The target is a lipoate--protein ligase from the TACK group.

Target sequence: MIGSVDVVQSGSALYKAKKGLIKIKLEVDEGRIKDLRIEGDFFFYPEDRLWDLEKNLVGCKVEVEELTQRIAEFYKSNDISSPGVKPEDFAKAIILAAKSVAV

Starting minibinder sequence: SMNRFQRLARAGAEALLAGDDAEARRLIEEFQRIAREEGHTGRSRPPTPEDLIDIFVQAAVEIKGNVDEEELLRRARRLFQ

Computed backbone of the complex, before any changes:
Amino acid sequence: MIGSVDVVQSGSALYKAKKGLIKIKLEVDEGRIKDLRIEGDFFFYPEDRLWDLEKNLVGCKVEVEELTQRIAEFYKSNDISSPGVKPEDFAKAIILAAKSVAV
Amino acid sequence: SMNRFQRLARAGAEALLAGDDAEARRLIEEFQRIAREEGHTGRSRPPTPEDLIDIFVQAAVEIKGNVDEEELLRRARRLFQ
């Protein structure tokens, strides 16, 4: 592995939503999410669905519109409640984390 | 079928619509107690009274449809001052 560069690029971000703070840790491979961790100071119910959301987004392009749509569909399918935090907020947080990945 | 949280949200909405402030307060406190007892993973925060008020008022708007949402929010917020 060392000596050939298969670079998984890692980034992180803090993103302020209307009623919370979203914390992202992100690994990106060829413009797609390889690994994702979502946490922070926000209400999200059911809370254990955050793990399912993380897994659902693996393989998605790091693009705000695609991510927002995918997260909105997840919200609807799983009856998610998160006052003051919207699917777009998570998408923007992920984009912000992706921008922090070293060139 | 409705889960436990959805049933609490509907009951809270009905309490607000009926002007039953004591029941609305009890339901907010009950949910916070349940969330505390069930523990947390540290991924997010437990609900605040403001979170539950927002949820109750949104559910009340869905139930009745002609509710003055701003007035209902103002009234509900006074429950926790």
């Amino acid at each position: 592995m060392i000596g050939s560069v298969d670079v998984v690029q890692s980034g992180s971000a803090l993103y302020k939503a209307k009623k919370g703070l979203i914390k992202i840790k992100l690994e990106v491979d060829e413009g797609r999410i390889k690994d994702l961790r979502i946490e922070g100071d926000f209400f999200f119910y059911p809370e254990d669905r955050l793990w399912d959301l993380e897994k659902n987004l693996v393989g998605c392009k790091v693009e705000v519109e695609e991510l927002t749509q995918r997260i909105a569909e997840f919200y609807k399918s799983n009856d998610i409640s998160s006052p003051g935090v919207k699917p777009e907020d998570f998408a923007k947080a992920i984009i912000l984390a992706a921008k922090s990945v070293a060139v | 079928s409705m889960n436990r949280f959805q049933r609490l949200a509907r009951a809270g909405a009905e309490a607000l619509l009926a002007g039953d402030d004591a029941e609305a307060r009890r339901l907010i406190e009950e949910f916070q107690r349940i969330a505390r007892e069930e523990g947390h993973t540290g991924r997010s925060r437990p609900p605040t009274p403001e979170d539950l008020i927002d949820i109750f008022v949104q559910a009340a708007v869905e139930i009745k449809g002609n509710v003055d949402e701003e007035e209902l929010l103002r009234r509900a917020r006074r429950l926790f001052q």

All structures and binding effects described here are predicted by computation, and none has been measured at the bench.

We begin with p.Arg43Trp + p.Ser44Arg + p.Pro47His in the binder, and the predicted verdict is a large loss. In the starting loop, Arg43 forms a salt bridge with target Glu54, Ser44 hydrogen-bonds to target Glu47, and Pro47 rests on target Phe43. The candidate cannot be placed reliably on the target, and the substitutions share the blame.

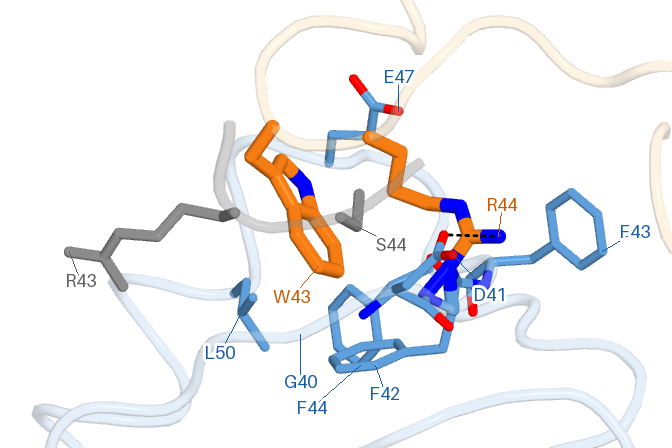
Binder p.Arg43Trp + p.Ser44Arg near target Phe42 and Glu47, with old side chains gray, new ones orange and target residues blue. The close-ups each come from a single predicted structure, whose polar contacts are dashed; some don't hold up in repeat predictions, and the text doesn't count them.

For the p.Gly42Ala + p.Pro47Arg + p.Ile55Val candidate, predicted binding strength shrinks sharply. Binder Gly42 only grazes target Glu47, but Pro47 and Ile55 both lie against target Phe43. No dependable complex emerges. Glycine and proline have unusual backbone preferences, so replacing them may distort the loop.

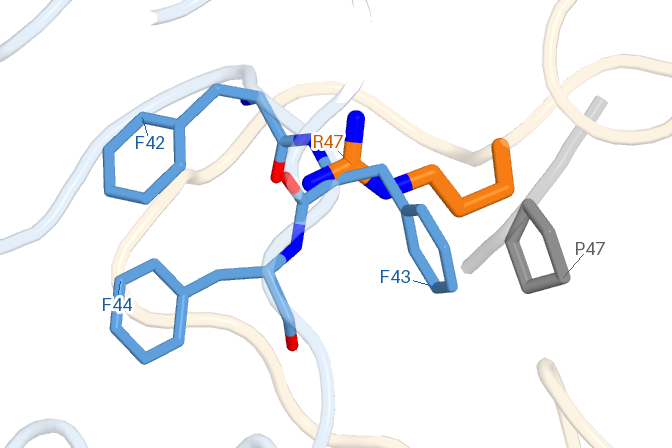
Binder p.Pro47Arg, overlaid on the earlier pose, beside target Phe42, Phe43 and Phe44.

Versus the current lead, still the starting design, p.His40Lys + p.Arg43Tyr + p.Ile55Trp is predicted to bind far worse. Binder His40 has little contact to lose, but tyrosine cannot reproduce the Arg43 salt bridge, and tryptophan may crowd target Phe43 and Pro83. Without a trustworthy pose, these remain inferences.

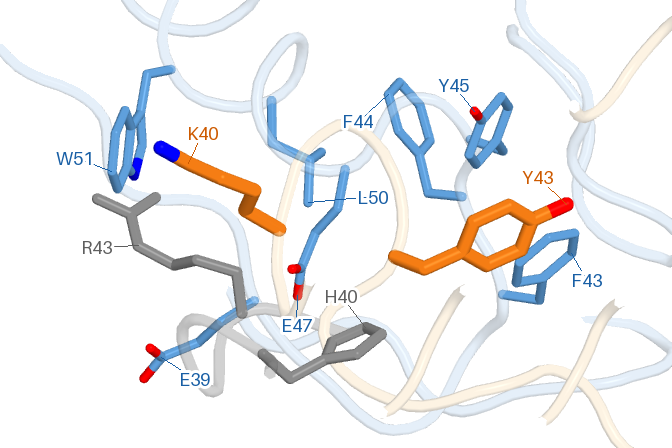
Binder p.His40Lys + p.Arg43Tyr, overlaid on the earlier pose, near target Tyr45, Glu47 and Trp51.

Taken on its own, p.Ile55Thr appears to favor binding in the model, and it becomes the current lead. Ile55, in binder helix 3, sits against target Phe43 and Pro83, whereas the smaller, polar threonine only brushes Pro83. Elsewhere, binder Asn3 gains contacts with target Tyr45 and the Asp79 backbone, while binder Asp51 loses its salt bridge to target Lys19. The benefit may come from the binder settling differently, since the local contacts do not explain it.

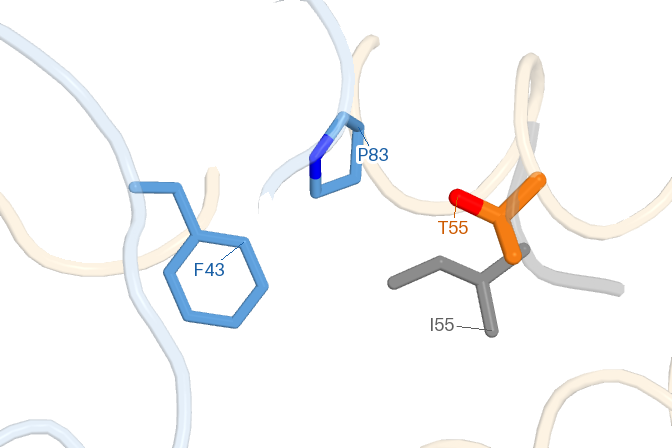
Binder p.Ile55Thr beside target Phe43 and Pro83.

With p.Arg43Met + p.Asp51Thr, computed affinity falls steeply. Methionine keeps a long side chain in the binder loop but lacks the charge that pairs with target Glu54, and threonine replaces a helix 3 residue that touches target Phe43. The new contacts are too uncertain to interpret.

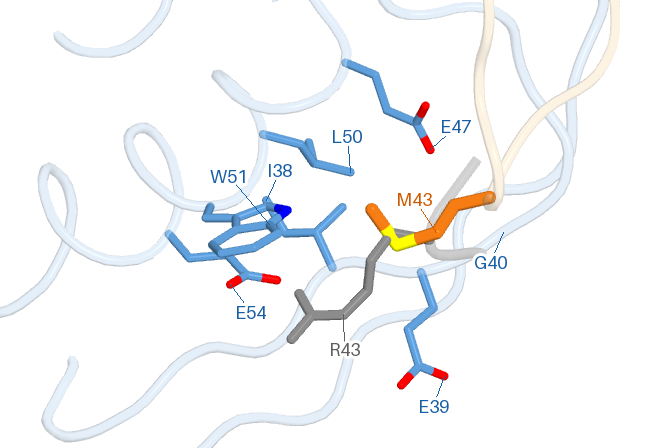
Binder p.Arg43Met near target Glu39, Trp51 and Glu54.

Next is p.Ser44Leu + p.Arg45Tyr + p.Asp54Thr, and the computed verdict is a heavy loss. These substitutions remove the binder groups that hydrogen-bond to target Glu47 and form salt bridges with target Asp41 and Lys19, respectively. Losing so much polar pairing may be why no convincing complex is found.

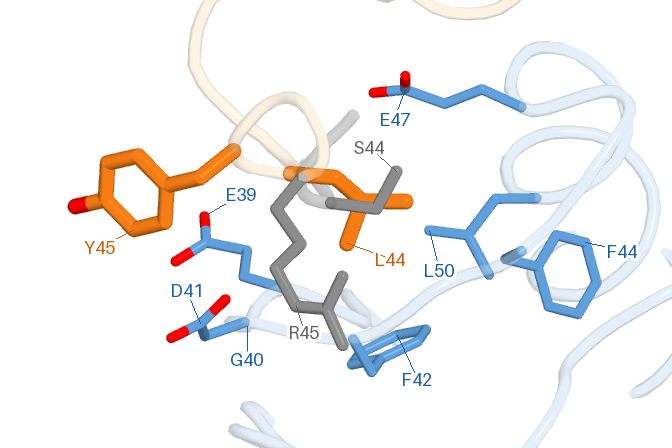
Binder p.Ser44Leu + p.Arg45Tyr near target Asp41, Phe42 and Glu47.

For p.Phe5Tyr + p.Arg45Met + p.Arg77Asn, modelled binding strength shrinks. In binder helix 1, Tyr5 keeps most of the phenylalanine's packing but loses target Pro83. Binder Met45 retains the backbone hydrogen bond to target Phe42 while giving up the salt bridge to target Asp41. That lost pairing is a plausible cause, since removing the helix 4 arginine from beside target Lys19 should, if anything, ease repulsion.

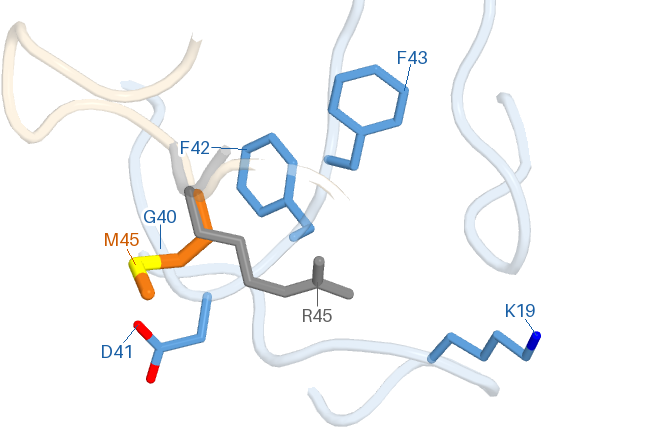
Binder p.Arg45Met beside target Asp41, Phe42 and Phe43.

Against the current lead, p.Arg43Leu + p.Asp51His + p.Thr55Leu is expected to bind much worse. The binder again loses the arginine that pairs with target Glu54, while its helix 3 surface facing target Phe43 and Pro83 grows bulkier. No reliable arrangement is available to separate these effects.

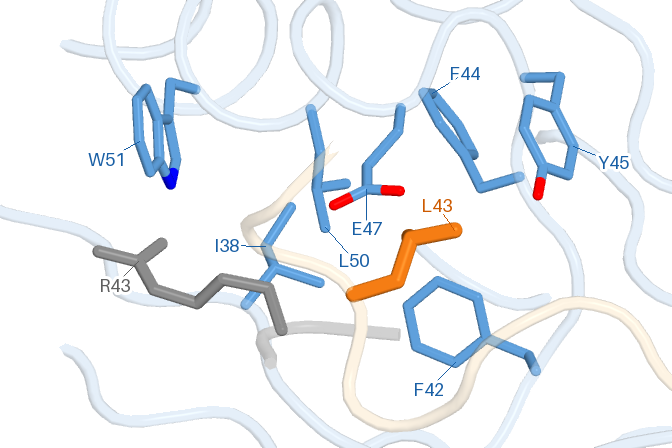
Binder p.Arg43Leu near target Ile38, Leu50 and Trp51.

By itself, p.Gln58Glu appears neutral for predicted binding and is not kept. Neither side chain holds a steady contact with the target from this helix 3 position, so the added charge seems to have no partner.

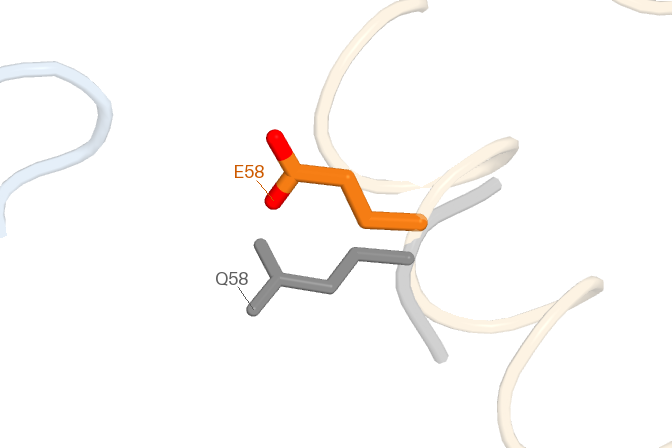
Binder p.Gln58Glu, with no target residue close enough to draw.

With p.Arg45Phe, predicted affinity drops a long way. Binder Arg45 lies along target Asp41 and Phe42 and pairs with the aspartate's charge, whereas the phenylalanine candidate finds no credible pose. This single substitution isolates the position: despite the aromatic target residues nearby, it apparently suits a flexible cation much better than a ring.

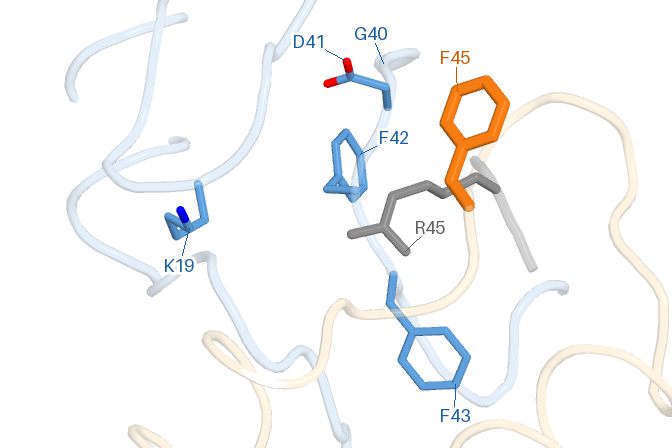
Binder p.Arg45Phe near target Asp41, Phe42 and Phe43.

For p.Ser44Glu, the predicted verdict is a large loss. Binder Ser44 touches target Phe42 and hydrogen-bonds to target Glu47. The candidate's placement is uncertain, but glutamate would bring a longer, negative side chain next to that carboxylate, making repulsion or crowding likely.

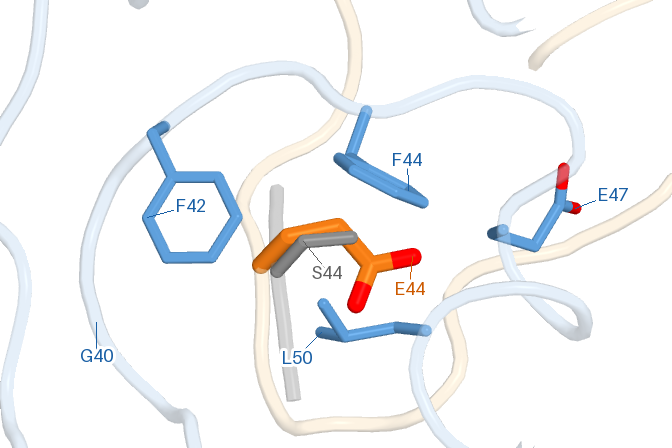
Binder p.Ser44Glu beside target Phe42 and Glu47.

For the p.Ser44Val + p.Phe56Met + p.Gln58Glu candidate, computed binding strength grows, and all three substitutions enter the current lead. Binder Val44 gives up the serine's hydrogen bond but nestles against target Phe42 and Glu47. Its neighbors Arg43 and Arg45 gain hydrogen bonds to the target backbone at Ile38 and Gly40, respectively. Compact, beta-branched valine may favor an extended loop suited to this pairing. Binder positions 56 and 58 make no lasting target contact before or after, but indirect effects remain possible, so valine cannot take sole credit.

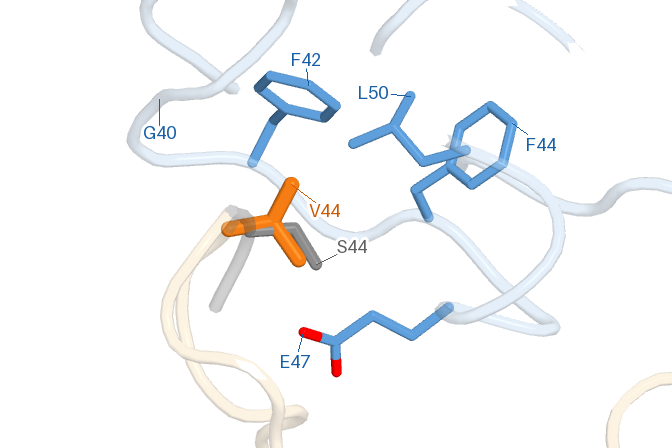
Binder p.Ser44Val near target Phe42, Glu47 and Leu50.

Versus the current lead, p.Arg4Tyr + p.Asp54Glu is predicted to bind about equally well and is set aside. Binder position 4 only skims target Tyr45 with either residue. Binder Glu54 preserves the salt bridge to target Lys19, suggesting that this pairing tolerates either length of acid.

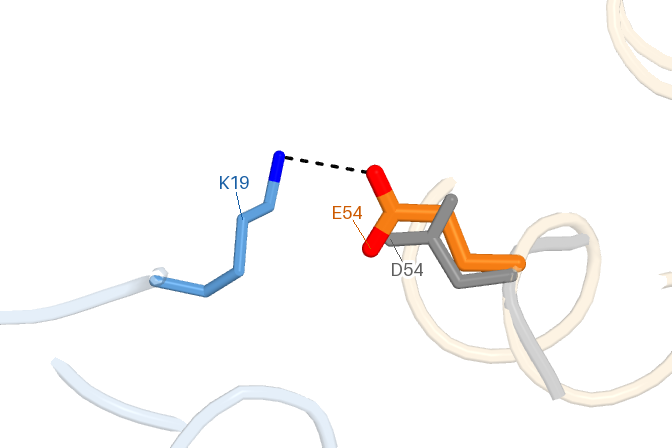
Binder p.Asp54Glu beside target Lys19.

Taken as a set, p.Arg4Glu + p.Gln6Thr + p.Gln32Asn appears to disfavor modelled binding. Binder position 4 loses its faint contact with target Tyr45, position 6 moves its hydrogen bond from target Ser81 to Asp79, and position 32 stays out of steady contact. These small shifts do not clearly explain the loss.

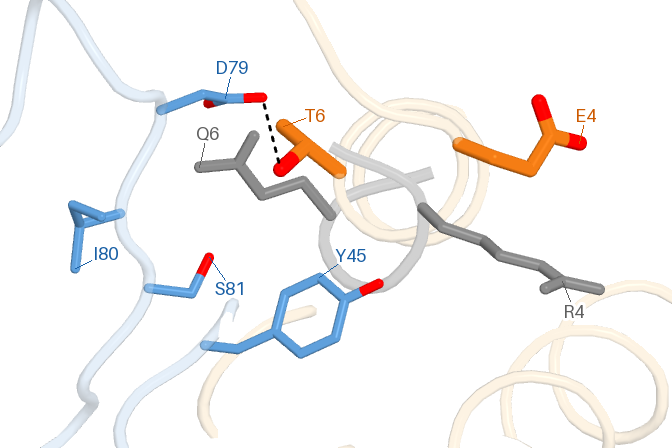
Binder p.Arg4Glu + p.Gln6Thr near target Tyr45, Asp79 and Ser81.

With p.Gln6Ser + p.Phe31Met, predicted affinity rises, and this becomes the current lead. Binder Ser6 hydrogen-bonds to target Asp79 where glutamine reached target Ser81, and binder Asn3 gains hydrogen bonds to the same aspartate. Position 31, in binder helix 2, has no steady target contact in either design. The polar network around Asp79 may help, but Thr6 makes the same switch in a losing candidate, so the switch alone is not a sufficient explanation.

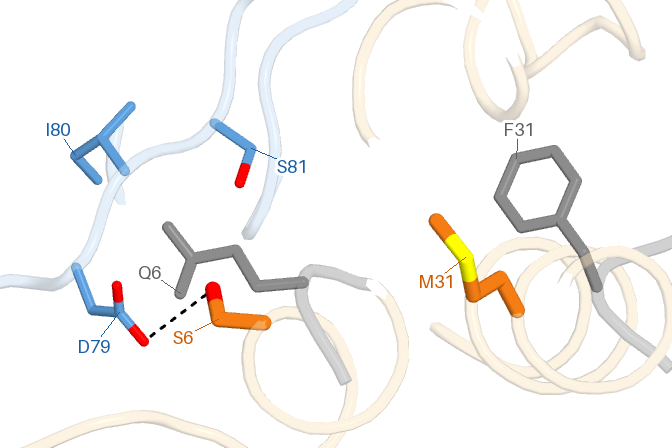
Binder p.Gln6Ser + p.Phe31Met, with target Asp79, Ile80 and Ser81.

Then comes p.Asn66Asp, with a neutral computed verdict, and the current lead stands. This binder loop position has no stable target contact as either amide or acid. The backbone hydrogen bond between binder Arg45 and target Phe42 drops out of the model without evident cost.

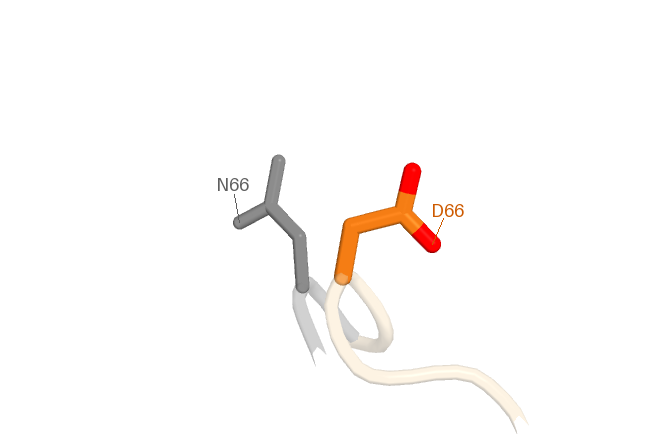
Binder p.Asn66Asp, with no target residue near enough to show.

For p.Asn3Lys + p.Arg45Ala + p.Asp54Leu, expected binding strength shrinks greatly. Binder Lys3 loses the asparagine's hydrogen bonds to target Asp79, and Ala45 hardly reaches target Asp41 and Phe42. Binder Leu54 still touches target Lys19 and Pro83 but cannot form a salt bridge. Polar anchors disappear across the interface, and each may contribute.

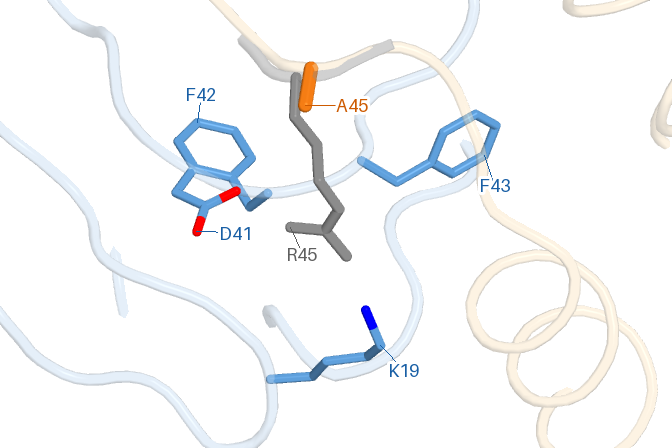
Binder p.Arg45Ala near target Asp41 and Phe42.

Compared with the current lead, p.Ile34Val + p.Asp51Leu is predicted to bind far worse. Yet Val34, in binder helix 2, makes fuller contact with target Tyr45 than isoleucine does, and binder Leu51 adds target Pro83 to the existing Phe43 contact. Meanwhile, binder Asn3 and Ser6 lose hydrogen bonds to target Asp79 as other contacts form nearby. That rearrangement may outweigh the extra packing, though it hardly accounts for the size of the loss.

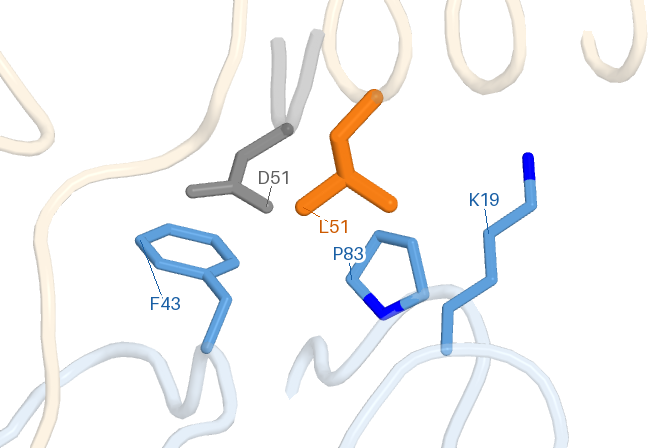
Binder p.Asp51Leu near target Lys19, Phe43 and Pro83.

The best design overall carries p.Gln6Ser + p.Phe31Met + p.Ser44Val + p.Ile55Thr + p.Phe56Met + p.Gln58Glu. It is predicted to bind far better than the start, with a confidently modelled interface.

Final sequence: SMNRFSRLARAGAEALLAGDDAEARRLIEEMQRIAREEGHTGRVRPPTPEDLIDTMVEAAVEIKGNVDEEELLRRARRLFQ

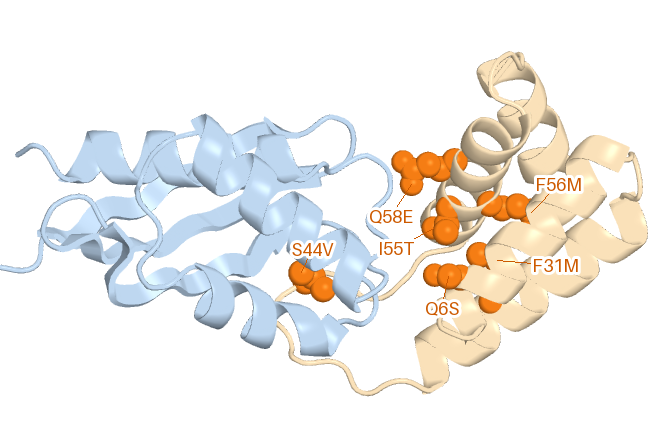
The whole final complex, with the target pale blue, the binder pale orange and side chains that differ from the start as orange spheres.

The predictions favor a binder whose central loop pairs with the target backbone at Gly40 and Phe42, with Arg43 reaching target Glu54 and Arg45 reaching target Asp41. Every candidate replacing either arginine fares worse, although only position 45 is tested alone. Between them, position 44 suits a small, uncharged residue such as valine or serine. Binder Pro47 and Asp51, both against target Phe43, seem worth keeping, though they change only in combinations.

Around that loop, the favored design places binder Phe5 against target Phe43 and Tyr45, small polar residues at positions 3 and 6 beside target Asp79, and an acid at position 54 opposite target Lys19. Threonine is preferred to isoleucine at binder position 55. The predictions argue against glutamate at position 44, aromatic replacements for the loop arginines, and added hydrophobic contact that comes at the expense of polar pairing.